The target is 7,8-dihydroneopterin aldolase from Chloroflexota, an enzyme of folate biosynthesis. Its site consists mainly of strands and adjoining loops, and the binder is a 116-residue nanobody.

Target sequence: MYYNIVKKNKVDTIIIEEIELFCIVGVNQWERETPQRILVDLLLETDLSSSIKTDKIANTVNYRDIVKKVSRLVKNSNYKLIESLAGKLADECLGEPLVTGVTVTLKKPGAVRFSKSVGVKIHREK

Starting nanobody: QVQLVESGGGLVRTGGSLRLSCAASGSLSGKLVVKWYRQAPGLQREWIATIGTRGNTYYASSVEGRFTGSRENEETVYLYLNNLEPEDTAVYYCEVEDTDTQEKYWGQGTQVTVSS

The two are predicted to dock like this:
């Protein structure tokens, strides 16, 4: 076997946990009438080496700004499937110049009997 | 056991303002989501506002721009009703959800009457 083993570069991440949001999501009529609580985690892949060295905000991802953009997107959404919403959230995060990848976890707490939550976890790269 | 008290309703003229409050007490374990609903005579109950556990707010289009929710503390939430119109006449209810247990509680409601 003579294939080169491609060593994955380690990837720094910014962690944003449990963004609480409310939106219309789901297919049932009762789901179309009142916004449901969702919890969103974002893991943003980005190179932090420059901001570590310089201590300058211009050299890093503005996570406050990302949370605002994500919140606005969710507020204005009415997707039927949570994976559809999660995909749009990933697209929004990847619109940031310094973000090279994102993992989105989107959960609906208490949505299914006998389960604490149901959700999707997706990963997307530029 | 959990008790909810809505207050602040009353009779106002068109264009007037009211402040409703929703106060929860008792055996609550999690942070609270508060939702406001209203029900006019002969109509279905209507969701109008949500105040999340971190003070984030959401409004139905029928009231957005006129009604403002705020969280005073973990147990107490306000709903400011501004520029009231006769069609806002209804009994206003708060629903509280304990986010740890996912149990929901309702108050008995407070009457808002808007006269021309």
């Amino acid at each position: 076997m003579y294939y080169n083993i491609v060593k994955k570069n380690k990837v720094d991440t910014i962690i944003i946990e449990e963004i609480e949001l409310f939106c219309i999501v789901g297919v049932n009529q009762w789901e179309r009438e009142t916004p449901q609580r969702i919890l969103v985690d974002l893991l943003l892949e980005t190179d932090l080496s420059s901001s570590i060295k310089t201590d300058k905000i211009a050299n890093t991802v503005n996570y406050r700004d990302i949370v605002k953009k994500v919140s606005r997107l969710v507020k204005n959404s009415n997707y039927k499937l949570i994976e559809s919403l999660a995909g749009k959230l990933a697209d929004e995060c990847l619109g940031e110049p310094l973000v090279t990848g994102v993992t989105v976890t989107l959960k609906k707490p208490g949505a299914v009997r006998f389960s604490k939550s149901v959700g999707v976890k997706i990963h997307r790269e530029k | 056991q959990v008790q909810l008290v809505e207050s602040g309703g009353g009779l106002v003229r068109t264009g007037g303002s009211l402040r409703l409050s929703c106060a929860a007490s008792g055996s609550l374990s999690g942070k609270l989501v508060v939702k406001w609903y209203r029900q006019a005579p002969g109509l279905q109950r209507e969701w109008i506002a949500t105040i999340g556990t971190r003070g984030n707010t959401y409004y139905a289009s029928s009231v957005e721009g006129r009604f403002t929710g705020s969280r005073e503390n973990e147990e107490t939430v306000y709903l400011y009703l501004n520029n009231l119109e006769p069609e806002d006449t209804a009994v206003y209810y708060c629903e509280v959800e304990d986010t740890d247990t996912q149990e929901k509680y309702w108050g008995q409601g407070t009457q808002v009457t808007v006269s021309s």

Structures and binding outcomes alike are computed predictions, not measurements. Numbering is sequential along each chain and follows no antibody scheme.

Initially, binder Val33, Thr50 and Tyr58 pack against target Phe22, while Thr53, Arg54 and Asn56 of the binder's CDR2 loop hydrogen-bond along the strand bearing Glu18 and Glu20. Binder Trp47 rests on target Thr34 and Pro35, Thr99 lies against target Arg37, and Glu64 forms a salt bridge with target Lys75.

The first mutant has phenylalanine in place of Gln102 in CDR3, and the predicted effect is positive. The glutamine only grazes target Pro109, Gly110 and Lys116, whereas the ring packs against Pro109 and Gly110. This loop surface probably suits a flat, nonpolar partner, and the edit is carried forward.

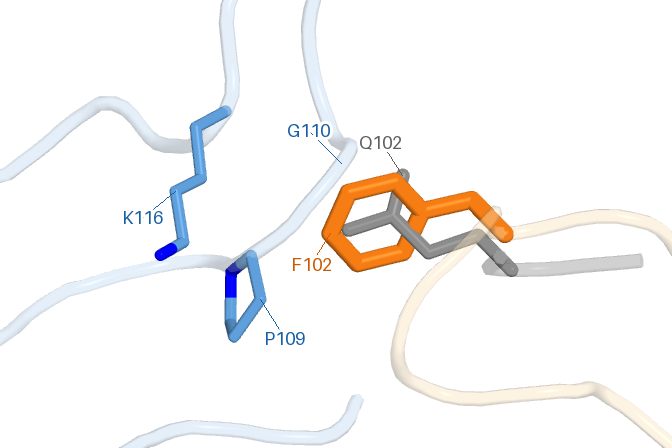
Phenylalanine in place of Gln102 near target Pro109, Gly110 and Lys116, with the old side chain gray, the new one orange and target residues blue. Here and below, any dashes link polar atoms that lie close in one sampled model; only those that persist from model to model count as bonds in the text.

Alanine in place of Val33, serine in place of Thr50 and arginine in place of Thr53 are together predicted to be severely damaging. No reliable binding arrangement emerges. Two side chains that touch target Phe22 shrink, and the threonine that hydrogen-bonds to target Glu20 is replaced, so any of the three could be responsible.

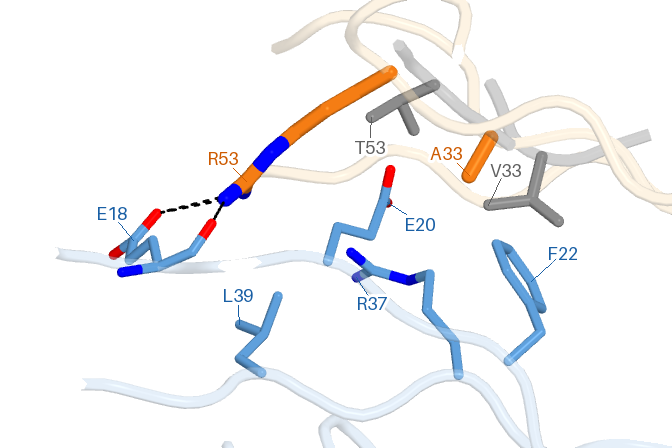
Arginine in place of Thr53 and alanine in place of Val33, with target Glu18, Glu20, Phe22 and Arg37.

With arginine in place of Thr53 and lysine in place of Phe102, the predicted effect is strongly negative. The nanobody again cannot be placed with confidence. Long, charged side chains may be poor substitutes for both the compact threonine at target Glu20 and the ring on target Pro109 and Gly110.

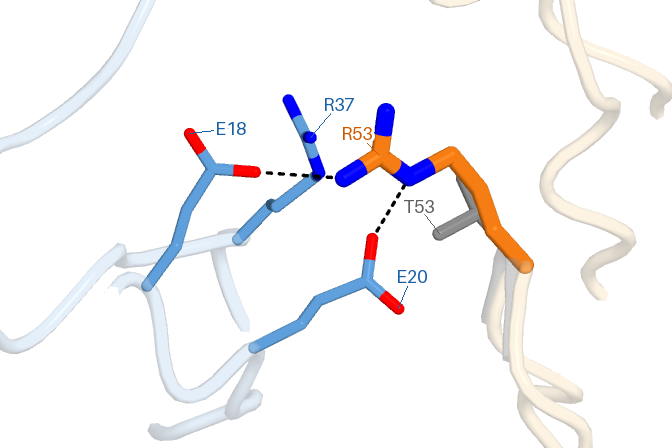
Arginine in place of Thr53, with target Glu18, Glu20 and Arg37.

Pairing alanine in place of Val33 with valine in place of Tyr58 is predicted to be very damaging. Ala33 no longer reaches target Phe22. Val58 still packs on that ring but lacks the tyrosine's hydrogen bond to its backbone and its contact with target Leu21. Shrinking both residues plausibly leaves Phe22 poorly covered.

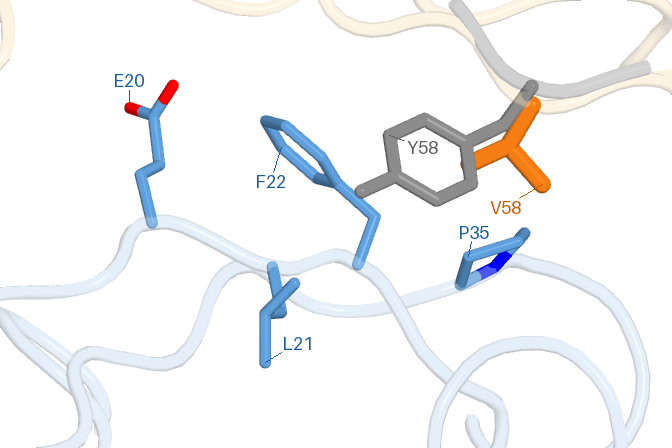
Valine in place of Tyr58, with target Glu20, Leu21, Phe22 and Pro35.

The next mutant combines arginine in place of Gly52, asparagine in place of Thr53 and phenylalanine in place of Tyr58, with a strongly negative predicted effect. Its position on the target is uncertain. Gly52 lies close to target Glu20 and Phe22, where arginine may not fit, but the other edits also remove hydroxyl groups from the interface.

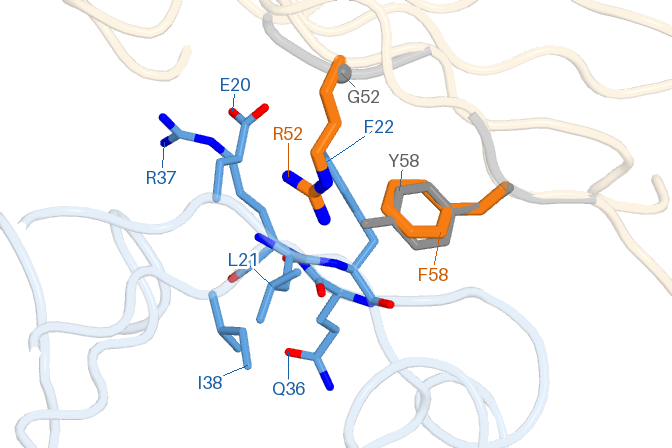
Phenylalanine in place of Tyr58 and arginine in place of Gly52, laid onto the earlier design's pose, with target Glu20, Leu21, Phe22 and Arg37.

Serine in place of Gly30, together with arginine in place of Thr53, is predicted to be highly damaging. Position 30 makes no lasting contact either way. Arg53 keeps the backbone hydrogen bond to target Glu20 and forms salt bridges with Glu18 and Glu20, but it approaches the like charge of target Arg37, and binder Tyr58 loses target Leu21. Repulsion and the loss of threonine's close fit may outweigh the new ion pairs.

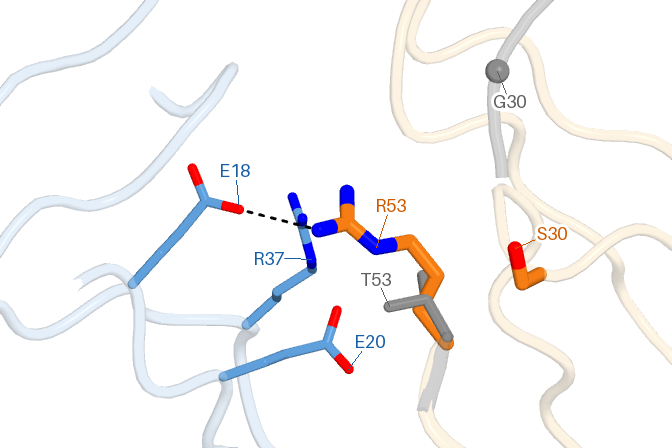
Arginine in place of Thr53 and serine in place of Gly30, with target Glu18, Glu20 and Arg37.

For arginine in place of Lys35 and glycine in place of Asn56, the predicted effect is positive. The lysine packs on target Thr34 and hydrogen-bonds to the Pro35 backbone, while the arginine only brushes these residues and Phe22. Gly56 gives up a marginal contact with target Glu20, and binder Arg54 gains a backbone hydrogen bond to that residue. These contacts do not clearly explain the gain. Both edits enter the best design so far.

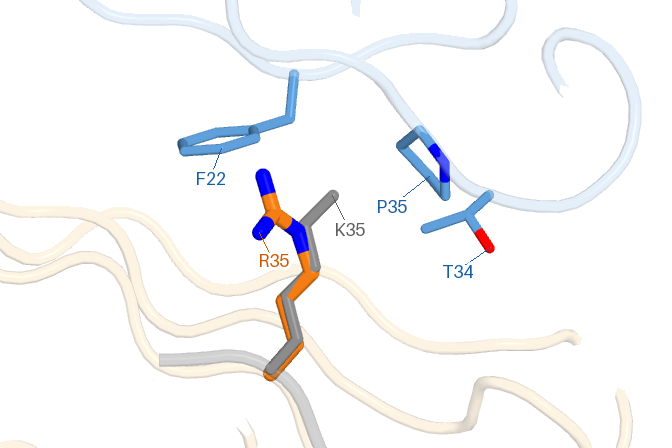
Arginine in place of Lys35, with target Phe22, Thr34 and Pro35.

Phenylalanine in place of Tyr58 and tyrosine in place of Phe102 are jointly predicted to be damaging. Phe58 retains target Phe22 but loses Leu21 and Lys75. Tyr102 stays on target Pro109 and Gly110 and hydrogen-bonds to the Lys116 backbone. Meanwhile, binder Arg54 loses its backbone bond to target Glu20 and nears Arg37, so the cost may lie partly away from the edited residues.

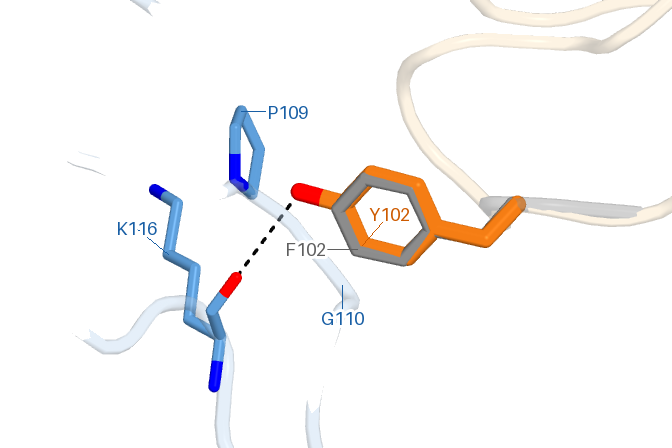
Tyrosine in place of Phe102, with target Pro109, Gly110 and Lys116.

Asparagine in place of Gly56, a reversion, is predicted to be tolerated, with essentially no change. It hydrogen-bonds to the backbone and side chain of target Glu20, while binder Arg54 loses its backbone bond there, apparently an even exchange. This suggests that Arg35 accounts for the earlier gain. The best design so far keeps glycine.

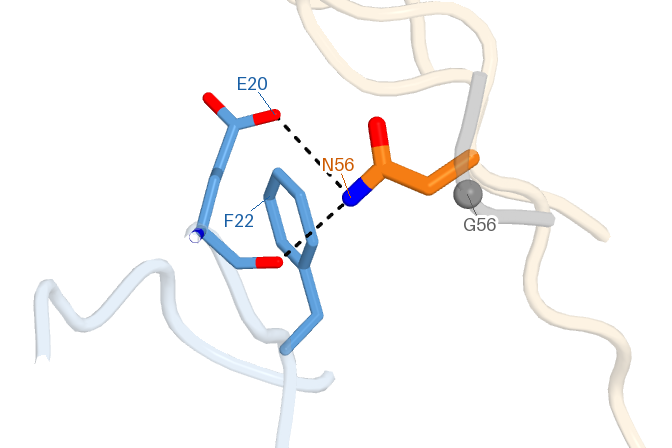
Asparagine in place of Gly56, with target Glu20 and Phe22.

A mutant with histidine in place of Arg35, isoleucine in place of Thr57 and phenylalanine in place of Tyr58 has a negative predicted effect. His35 packs on target Phe22, but positions 57 and 58 both lose touch with target Lys75, and binder Trp47 comes away from target Thr34. The added packing seems not to repay these losses.

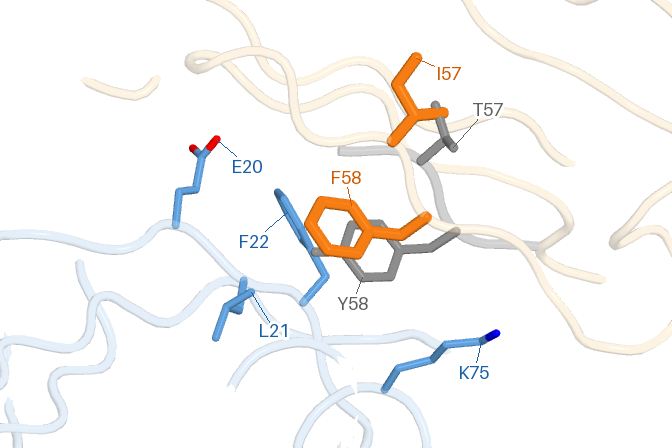
Phenylalanine in place of Tyr58 and isoleucine in place of Thr57, with target Glu20, Leu21, Phe22 and Lys75.

Isoleucine in place of Arg54 is predicted to be damaging. The arginine forms a salt bridge with target Glu18 and hydrogen-bonds to its backbone, with a further backbone bond to Glu20. Isoleucine merely skims Glu20. This acidic stretch appears to need a long, positively charged hydrogen-bond donor here.

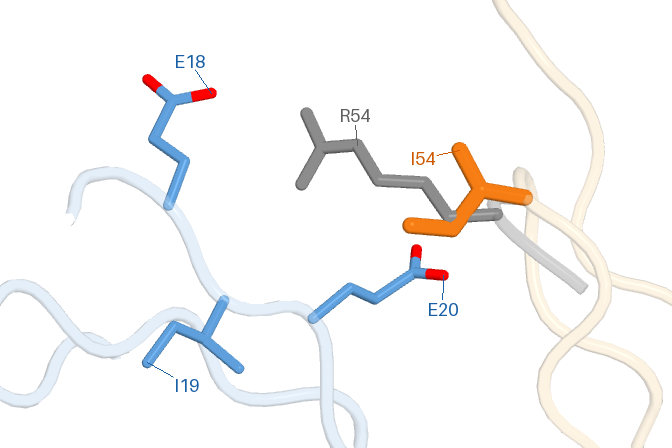
Isoleucine in place of Arg54, with target Glu18, Ile19 and Glu20.

With isoleucine in place of Tyr58, the predicted effect is neutral. Isoleucine keeps target Phe22 and trades Leu21 and Lys75 for Pro35, while binder Arg54 loses its backbone bond to target Glu20. Neither a ring nor a hydroxyl therefore seems essential at this position, although the edit is not carried forward.

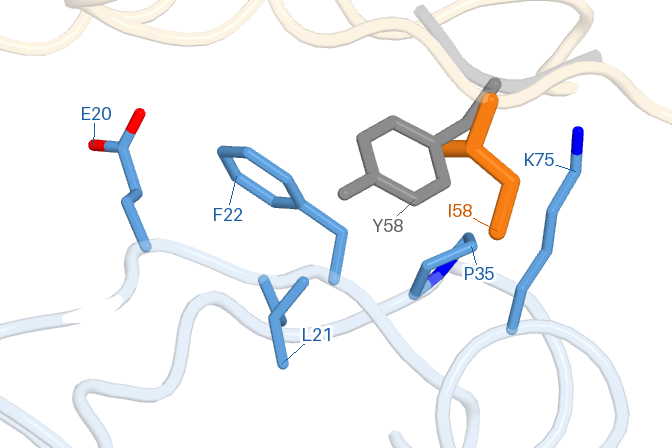
Isoleucine in place of Tyr58, with target Leu21, Phe22, Pro35 and Lys75.

Combining valine in place of Thr50, asparagine in place of Gly56 and isoleucine in place of Tyr58 is predicted to be advantageous. Val50 and Ile58 each pack on both target Phe22 and Pro35, and Asn56 hydrogen-bonds to target Glu20 as Arg54 releases its backbone bond. Binder Arg35 now bonds to the target Pro35 backbone, and framework Tyr37 packs on and hydrogen-bonds to target Thr34.

Valine resembles threonine with a methyl group replacing the hydroxyl, which should suit this nonpolar patch. Because the other two edits are each neutral alone, the gain probably comes from Val50 or its combination with them. All three are kept.

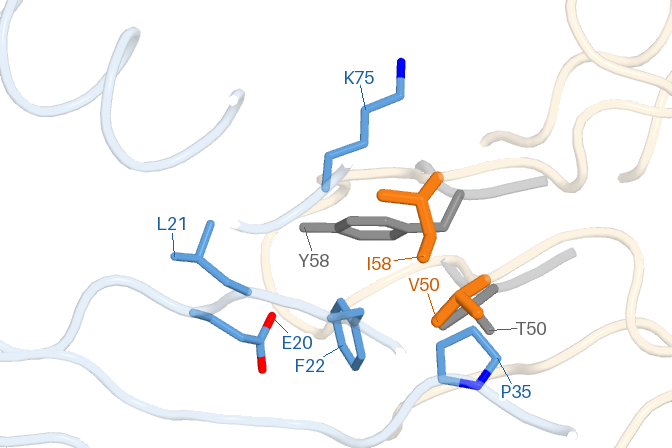
Isoleucine in place of Tyr58 and valine in place of Thr50, with target Leu21, Phe22, Pro35 and Lys75.

The predicted effect of aspartate in place of Arg54 is negative. The salt bridge and hydrogen bond to target Glu18 disappear, and binder Asn56 loses its bonds to target Glu20. Aspartate hardly reaches Glu20 and brings negative charge to an acidic strand. As with isoleucine, losing the arginine's hold on Glu18 is the likely cost.

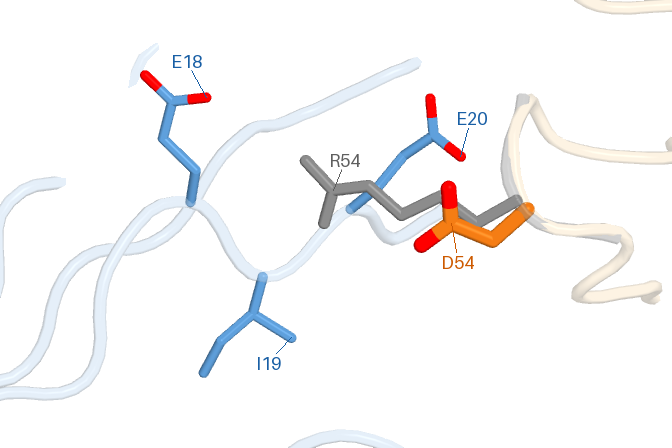
Aspartate in place of Arg54, with target Glu18, Ile19 and Glu20.

Serine in place of Arg35, phenylalanine in place of Val50 and alanine in place of Gly52 are collectively predicted to be severely damaging. No trustworthy complex is obtained. Serine is probably too short to reach the target Pro35 backbone, and the larger residues may crowd target Phe22, but these effects cannot be separated.

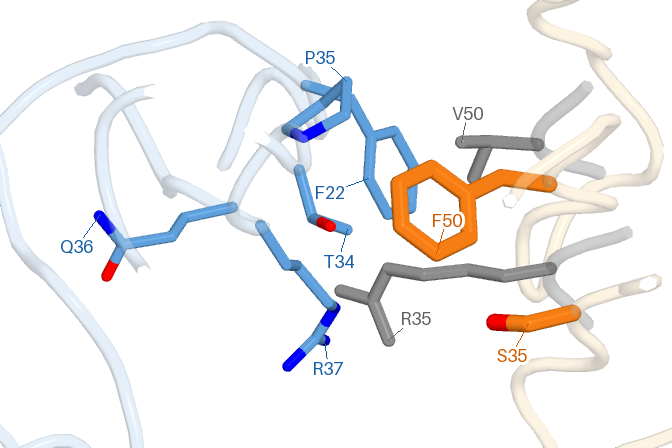
Phenylalanine in place of Val50 and serine in place of Arg35, with target Phe22, Thr34 and Pro35.

With alanine in place of Gly52, tyrosine in place of Arg54 and tyrosine in place of Phe102, the predicted effect is strongly negative. Tyr102 preserves the packing on target Pro109 and Gly110, but Tyr54 loses target Glu18. Ala52 presses on target Phe22, while binder Arg35 and Val50 lose their contacts with target Pro35 and Tyr37 loses its hydrogen bond to Thr34. Even a methyl group at position 52 may shift the fit, though that edit is not tested alone.

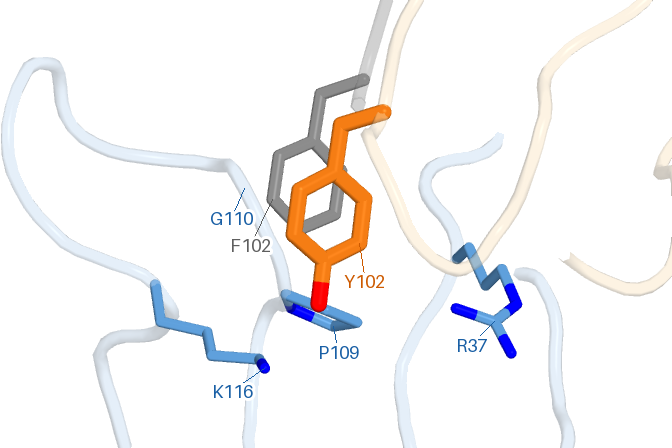
Tyrosine in place of Phe102, with target Arg37, Pro109, Gly110 and Lys116.

The best design overall differs from the start by Arg35, Val50, Ile58 and Phe102, with Asn56 restored. It has a confidently modelled interface and is predicted to bind far better than the starting nanobody.

Final nanobody: QVQLVESGGGLVRTGGSLRLSCAASGSLSGKLVVRWYRQAPGLQREWIAVIGTRGNTIYASSVEGRFTGSRENEETVYLYLNNLEPEDTAVYYCEVEDTDTFEKYWGQGTQVTVSS

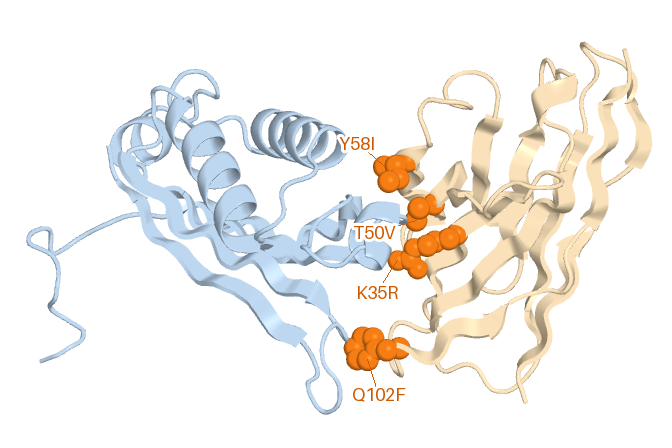
The whole final complex, with the target pale blue, the binder pale orange and side chains that differ from the start as orange spheres.

For this target, the predictions favor medium-sized nonpolar side chains around its Phe22 and Pro35, supplied by binder Val33, Val50 and Ile58, with Trp47 alongside. The target's acidic strand favors compact Thr53 at Glu20 and positively charged Arg54 at Glu18, while position 56 accepts asparagine or glycine. Binder Arg35 and Tyr37 provide hydrogen bonds to the Thr34–Pro35 loop, and Phe102 provides a nonpolar ring for target Pro109 and Gly110.

The predictions argue most directly against replacing Arg54 with a nonpolar or acidic residue. On the evidence of combined edits only, they also disfavor arginine at position 53 near target Arg37, any side chain at position 52, alanine at position 33 and phenylalanine at position 58.